# A nanobody against the helical face of Escherichia coli integrase

A phenylalanine projects from a helix near the end of the target, a segment of Escherichia coli integrase, and the starting nanobody wraps framework side chains around it. All structures and outcomes here are computational predictions, not measurements.

Target sequence: MDHYCTVSDTKEADYVLYDGDGLELLIKSSGSKIWQFRYIRPVTKKRAKKSIGPYPSVTLADARNYRAESRSLLAKQIDPQEHQQEQLRSSLEAKTNTFQLVAER

Starting nanobody: QVQLQESGGGSVQAGGSLTLSCAASGYDENINFEGWFRQAPGKENEGVAAIEFIGGTTTYADSVKGRFTISRDNAKDTVYLRMNSLKPEDTAIYYCASFSSGYGGRKALDYWGQGTQVTVSS

This is the structural model for those sequences.
């Protein structure tokens, strides 16, 4: 099923397991496992890294979906982190309108 | 289903700090993002901050940027709002919420807490 569920760790230093196309699982010396996505920002050309979330709460499938969506945006010269921030801002505004109905109750 | 319980509200002098907690119980595999909202008499209701469940992207209302920080502890299923440099205009009832997506034809659901009072005095 999921190879990452059986990864043994050593406690000396952090290390990374690569899943391809920018997706990595960071294994901390503490034993914590964190999904990360590395990419190059389209405009500035600077390296970027996004911590996606902890394994196993964020599953391998979740992490790979995040990678797929991010790489689709990168192909269009759109920075995935900037895109997601704007989408979240729009969602927060939309839910503020819904909030007025709940608060009156 | 998901139930939300806020805690950490109270009274504080201007310039002070508070941290609100929103503990979730229950289960919804399609949670998309979580947020904090506030309501105060004589002011428009406001979305204060939001955090995506996957990826952890955050956003803030302009009125709180630089002073408030939203974060999530996945191990405890808890979302926090750390509020620094509090002002009297931050006085409100604060509500946490979790929002599921309608992915896969499932109905999108909104889950709301009961609210916790924050009072900031001069």
């Amino acid at each position: 099923m999921d190879h990452y569920c059986t990864v043994s760790d050593t406690k000396e230093a952090d290390y990374v397991l690569y899943d391809g196309d920018g997706l990595e699982l960071l294994i901390k010396s503490s034993g914590s496992k964190i999904w990360q996505f590395r990419y190059i920002r389209p405009v500035t050309k600077k390296r970027a890294k996004k911590s996606i979330g902890p394994y196993p709460s964020v599953t391998l499938a979740d992490a790979r979906n995040y990678r797929a969506e991010s790489r689709s945006l990168l192909a269009k010269q759109i920075d995935p982190q900037e895109h997601q921030q704007e989408q979240l801002r729009s969602s927060l505004e939309a839910k503020t309108n819904t909030f007025q109905l709940v608060a009156e109750r | 289903q998901v139930q939300l319980q806020e805690s950490g509200g109270g009274s504080v002098q201007a310039g002070g700090s508070l941290t609100l907690s929103c503990a979730a119980s229950g289960y919804d595999e399609n949670i998309n993002f979580e947020g904090w909202f506030r309501q105060a008499p004589g002011k428009e209701n406001e979305g204060v901050a939001a955090i995506e469940f996957i990826g952890g992207t955050t956003t803030y209302a302009d009125s709180v940027k630089g002073r408030f920080t939203i974060s999530r502890d996945n191990a405890k299923d808890t979302v926090y709002l750390r509020m620094n440099s509090l002002k009297p205009e931050d006085t409100a009832i604060y509500y946490c919420a979790s929002f599921s997506s309608g992915y896969g034809g499932r109905k999108a659901l909104d889950y709301w807490g009961q609210g916790t009072q924050v009072t900031v005095s001069s």

Numbering is sequential along each chain, not by an antibody scheme. That phenylalanine is target Phe99. Binder loops CDR1 and CDR3 meet the target helix around Leu88, Ser91 and Lys95, while CDR2 also reaches a target strand at Lys50 and Ile52.

## The helix from Gln84 to Lys95

The first candidate mutates binder phenylalanine 33 to leucine, glutamate 52 to lysine, phenylalanine 99 to tyrosine and aspartate 110 to glutamate. Together, the original residues contact target Leu88, Ser91 and Lys95. The result is expected to be a much weaker binder. No reliable pose emerges, and no single mutation can be blamed.

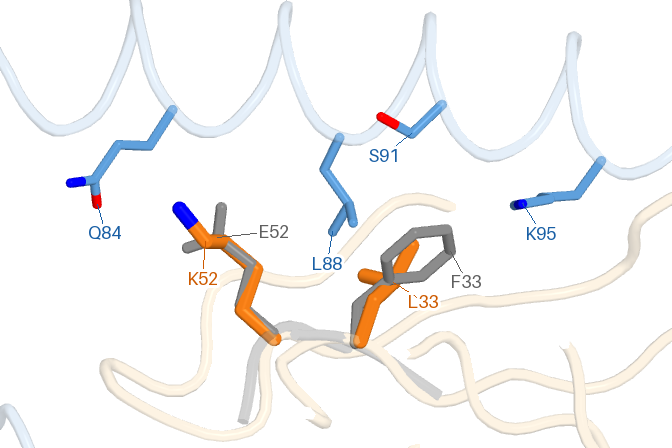
Phenylalanine 33 to leucine and glutamate 52 to lysine, overlaid with old side chains gray, new ones orange and target Gln84, Leu88, Ser91 and Lys95 blue. Each close-up shows one of several predicted models, with close polar atoms joined by dashes; a bond that most other predictions lack is treated as absent in the text.

Binder threonine 58 to arginine changes a residue whose backbone hydrogen-bonds to target Gln85. This is predicted to impair binding. Arginine only grazes target Leu88, and the backbone bond disappears, which may contribute.

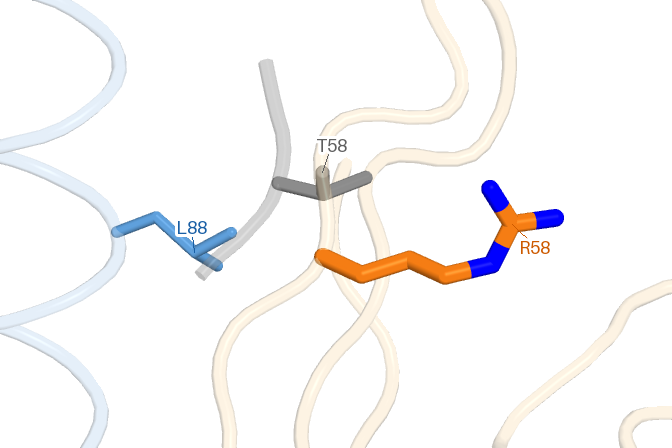
Threonine 58 to arginine, beside target Leu88.

Alanine 108 to aspartate alters a CDR3 position with no consistent target contact. The calculation favors it, making this the best design so far. The new carboxylate forms a salt bridge with target Lys95, a plausible source of the gain. Binder Glu52 also shifts from target Leu88 to hydrogen-bond with Gln84.

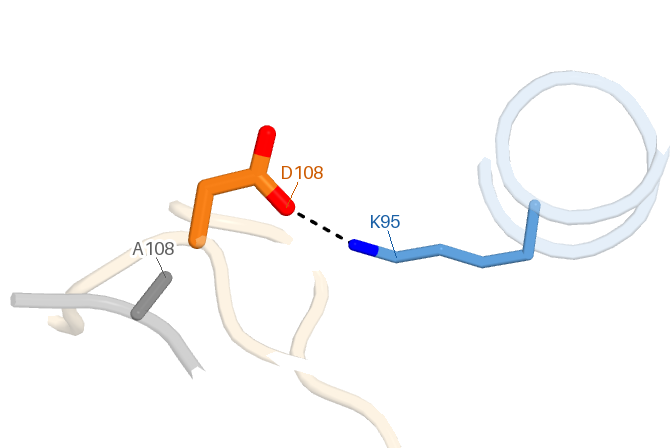
Alanine 108 to aspartate, overlaid beside target Lys95.

With Asp108 carried forward, binder phenylalanine 99 to tryptophan enlarges a ring resting against target Ser91 and Lys95. Predicted binding is about the same, and the mutation is set aside. The indole hydrogen-bonds to target Ser91 and reaches Leu92, but losses elsewhere, including binder Arg106's salt bridge to target Glu69, may offset this.

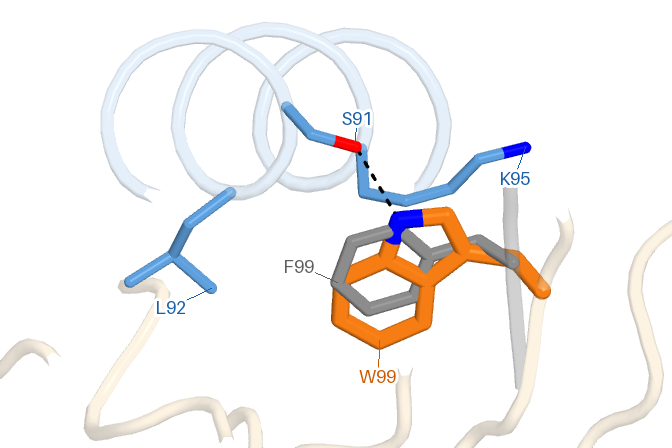
Phenylalanine 99 to tryptophan, with target Ser91, Leu92 and Lys95.

The next candidate combines binder phenylalanine 33 to methionine, threonine 58 to aspartate, threonine 59 to serine and aspartate 108 to valine. The old residues touch target Gln85, Gln87, Leu88, Ser91 and Lys95. The calculation strongly disfavors the set. Valine cannot keep the salt bridge to target Lys95, and methionine misses Gln87, though their separate costs are unknown.

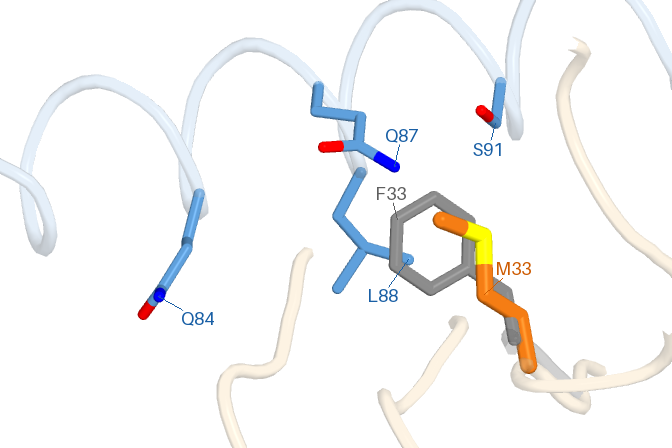
Phenylalanine 33 to methionine, with target Gln84, Gln87, Leu88 and Ser91.

## CDR2 between helix and strand

Binder glutamate 52 to methionine replaces a hydrogen-bond partner of target Gln84. It is predicted to be harmless but no improvement, and is not kept. Methionine lies against target Leu88 instead, apparently an even trade of polar for hydrophobic contact.

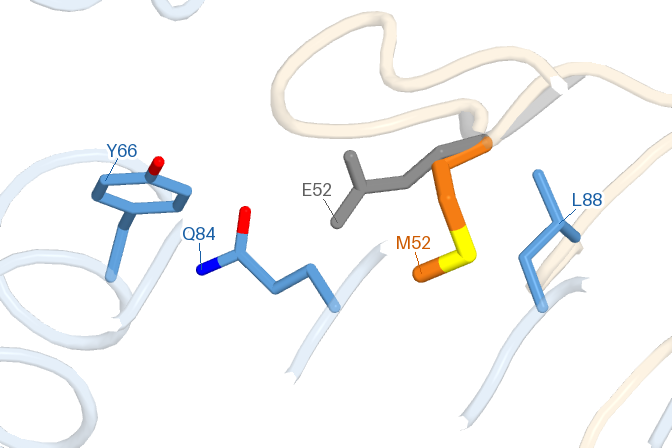
Glutamate 52 to methionine, with target Tyr66, Gln84 and Leu88.

Binder threonine 58 to isoleucine keeps a branched side chain where the backbone bonds to target Gln85. This candidate is expected to be a weaker binder. The bond survives, and only binder Gln39's distant contact with target Phe99 is lost, so the contacts offer little explanation.

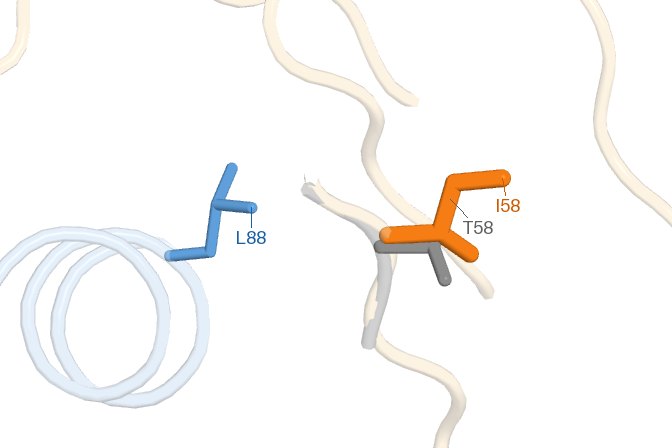
Threonine 58 to isoleucine, beside target Leu88.

Glycine 55 to tyrosine adds a ring where the binder backbone hydrogen-bonds to target Lys50 and Ile52. The mutation is predicted to be very harmful. Tyrosine finds contacts with target Ile52, Asp62 and Tyr66, but the original bonds vanish. Glycine's lack of a side chain probably lets the loop lie close enough to pair with the strand.

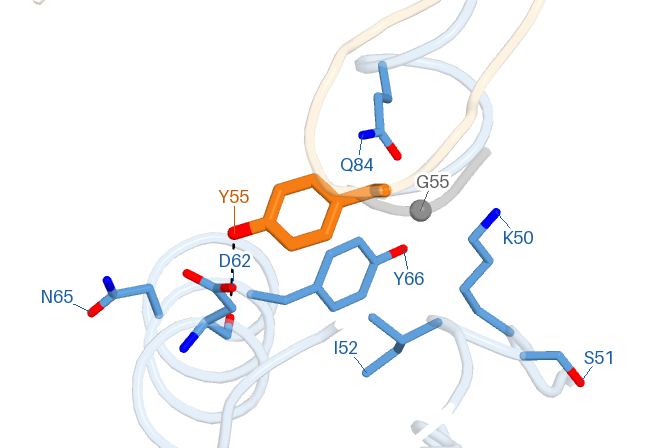
Glycine 55 to tyrosine, with target Lys50, Ile52, Asp62 and Tyr66.

Next door, binder isoleucine 54 to glutamine changes a side chain nestled against target Val58, Asp62 and Tyr66. Predicted binding falls sharply. Glutamine retains only target Val58, suggesting that a flexible, polar side chain fills this patch less well than a branched hydrophobic one.

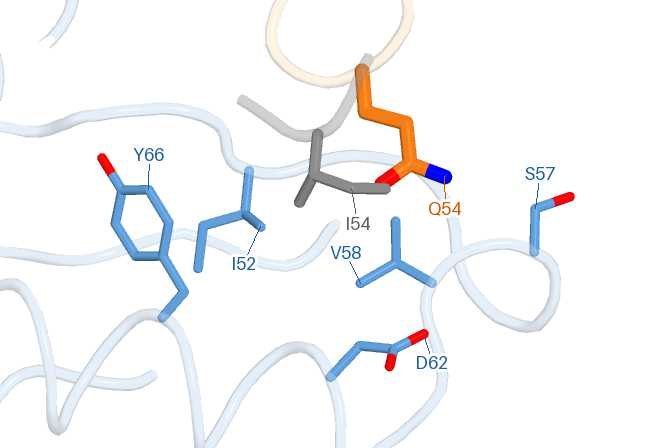
Isoleucine 54 to glutamine, with target Val58, Asp62 and Tyr66.

## The loops around target Gln87 and Ser91

Binder threonine 58 to tyrosine comes with tyrosine 103 to leucine, arginine 106 to lysine and aspartate 108 to glutamate. Thr58 bonds to target Gln85, Tyr103 touches target Leu73, His83 and Gln87, and the charged residues pair with target Glu69 and Lys95. The combination is strongly disfavored by the calculation. The links to target Gln85 and Lys95 persist, but leucine reaches only Gln87 and lysine has no lasting partner; either loss could matter.

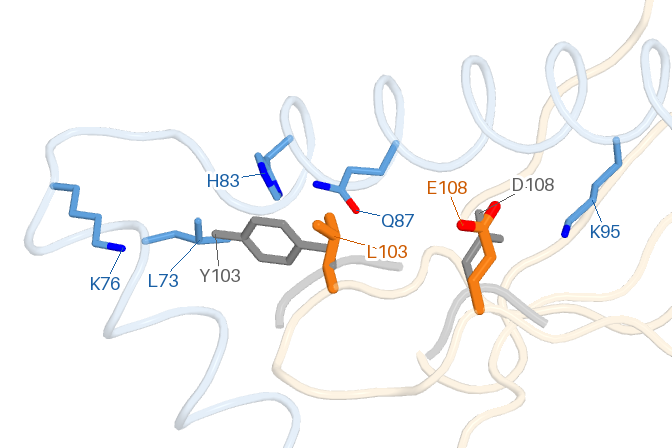
Tyrosine 103 to leucine and aspartate 108 to glutamate, with target Leu73, His83, Gln87 and Lys95.

Another candidate mutates binder phenylalanine 33 to tyrosine, alanine 50 to isoleucine, leucine 109 to glutamine and aspartate 110 to leucine. The first two positions touch target Leu88, while the others hold target Lys95 by a backbone hydrogen bond and a salt bridge. These mutations are predicted to impair binding severely. The nanobody cannot be placed with confidence, so crowding at position 50 and the lost charge are only possible causes.

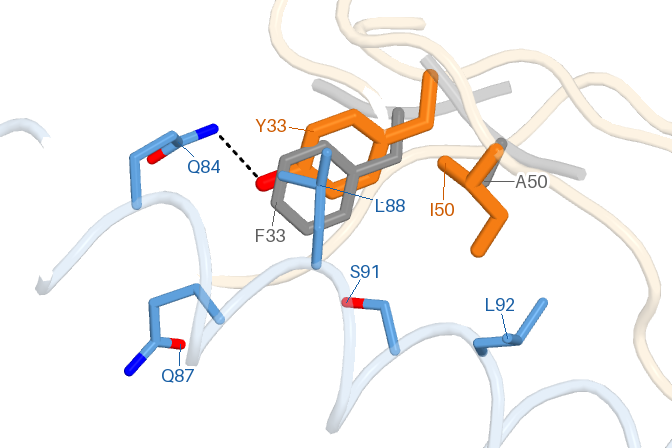
Phenylalanine 33 to tyrosine and alanine 50 to isoleucine, with target Leu88, Ser91 and Leu92.

Binder phenylalanine 33 to tyrosine next joins glutamate 34 to methionine, glutamate 52 to methionine and phenylalanine 99 to tryptophan. Glu34 has no regular target partner, and the others contact the target helix from Gln84 to Lys95. This is expected to be a stronger binder and becomes the best design so far. Binder Met52 spans target Gln84, Gln87 and Leu88, while Trp99 hydrogen-bonds to target Ser91 and lies against Leu92 and Lys95. Fuller packing may outweigh the lost salt bridges of binder Arg106 and Asp108. Met52 and Trp99 are each neutral alone, so the credit belongs to the set.

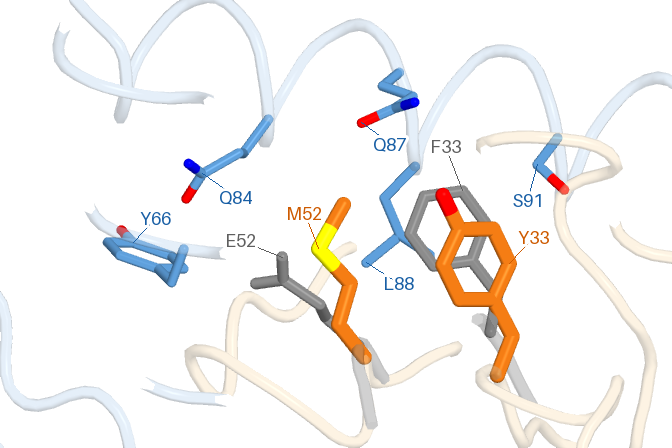
Phenylalanine 33 to tyrosine and glutamate 52 to methionine, with target Gln84, Gln87, Leu88 and Ser91.

On this new background come binder methionine 52 to arginine, tryptophan 99 to phenylalanine, glycine 102 to serine and arginine 106 to glycine. The first two make the helix contacts just described, and the others have no stable ones. The set is predicted to be harmful. Arg52 pairs with target Glu69 and Ser102 bonds to target Ser91, but these polar links seem not to replace the packing given up.

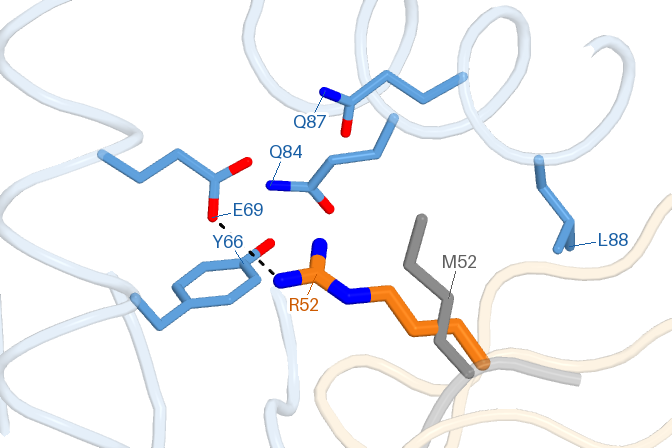
Methionine 52 to arginine, with target Glu69, Gln84, Gln87 and Leu88.

Asparagine 30 to aspartate adds a charge at a CDR1 position with no persistent target contact. The calculation is essentially indifferent, and Asn30 stays. Aspartate finds no partner either, which probably explains the result.

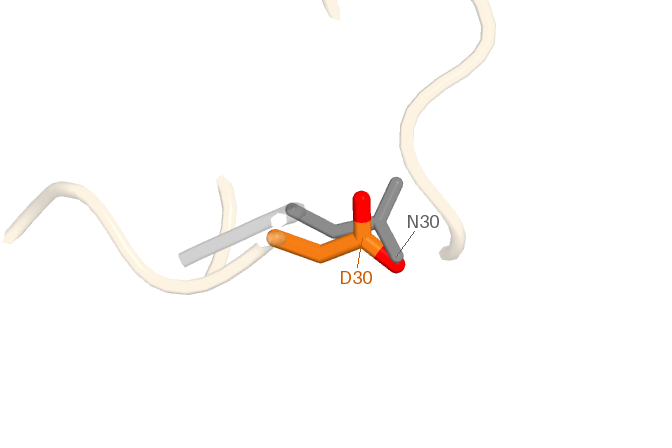
Asparagine 30 to aspartate, with no target residue near enough to draw.

Binder tyrosine 103 to serine removes a ring that now leans on target Glu69. Expected binding hardly changes, and Tyr103 is retained. Serine just brushes target Gln87, suggesting that the ring contributes little in this design.

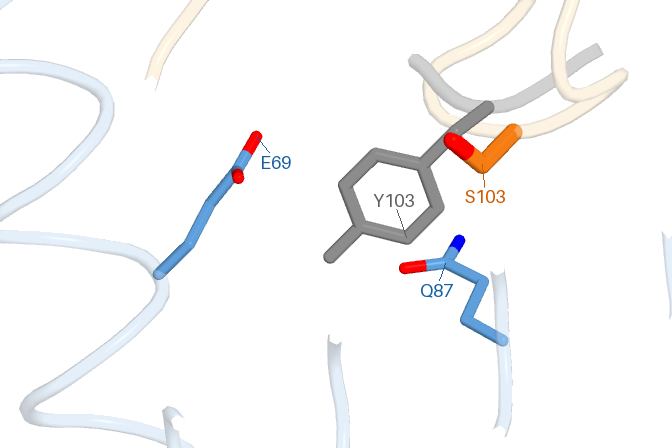
Tyrosine 103 to serine, with target Glu69 and Gln87.

Binder tryptophan 99 to arginine replaces the indole that meets target Ser91, Leu92 and Lys95. A far weaker binder is expected. There is no dependable pose to inspect, but arginine plausibly sacrifices aromatic packing while bringing a positive charge close to target Lys95.

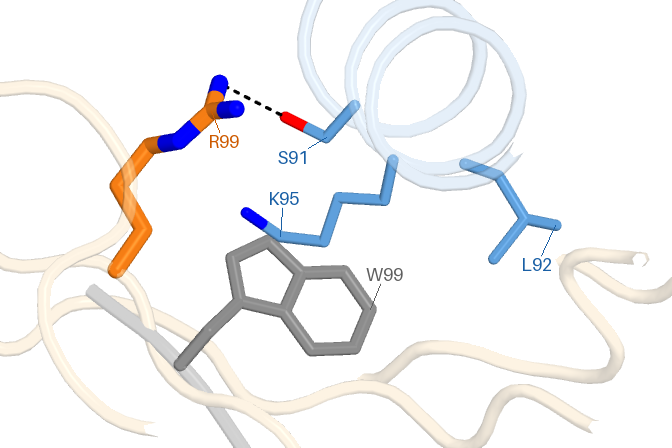
Tryptophan 99 to arginine, with target Ser91, Leu92 and Lys95.

## The interface as a whole

The best design overall carries phenylalanine 33 to tyrosine, glutamate 34 to methionine, glutamate 52 to methionine, phenylalanine 99 to tryptophan and alanine 108 to aspartate. It is predicted to bind far better than the start, with moderate confidence in the modelled interface.

Final nanobody: QVQLQESGGGSVQAGGSLTLSCAASGYDENINYMGWFRQAPGKENEGVAAIMFIGGTTTYADSVKGRFTISRDNAKDTVYLRMNSLKPEDTAIYYCASWSSGYGGRKDLDYWGQGTQVTVSS

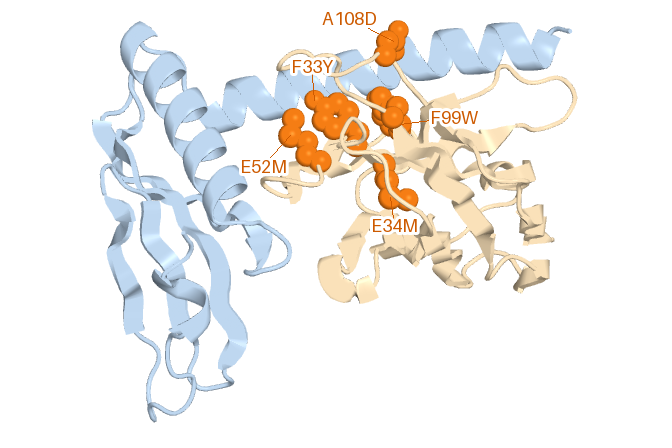
The final complex, with the target pale blue, the binder pale orange and mutated side chains as orange spheres.

The predictions favor hydrophobic and aromatic cover over target Leu88, Ser91 and Leu92, supplied jointly by binder Tyr33, Met52 and Trp99. They also favor acidic residues near target Lys95: binder Asp108 helps when introduced, although only Asp110 keeps its salt bridge in the final model. Binder Phe37, Tyr95 and Trp112 surround target Phe99, but no candidate tests them.

In CDR2, the calculation prefers hydrophobic isoleucine at 54, glycine at 55 for backbone pairing with the target strand, and threonine at 58. Binder positions 30 and 103 appear more forgiving. The changes predicted to be worth avoiding are a polar replacement at 54, bulk at 55, larger side chains at 58 and a positive charge at binder position 99.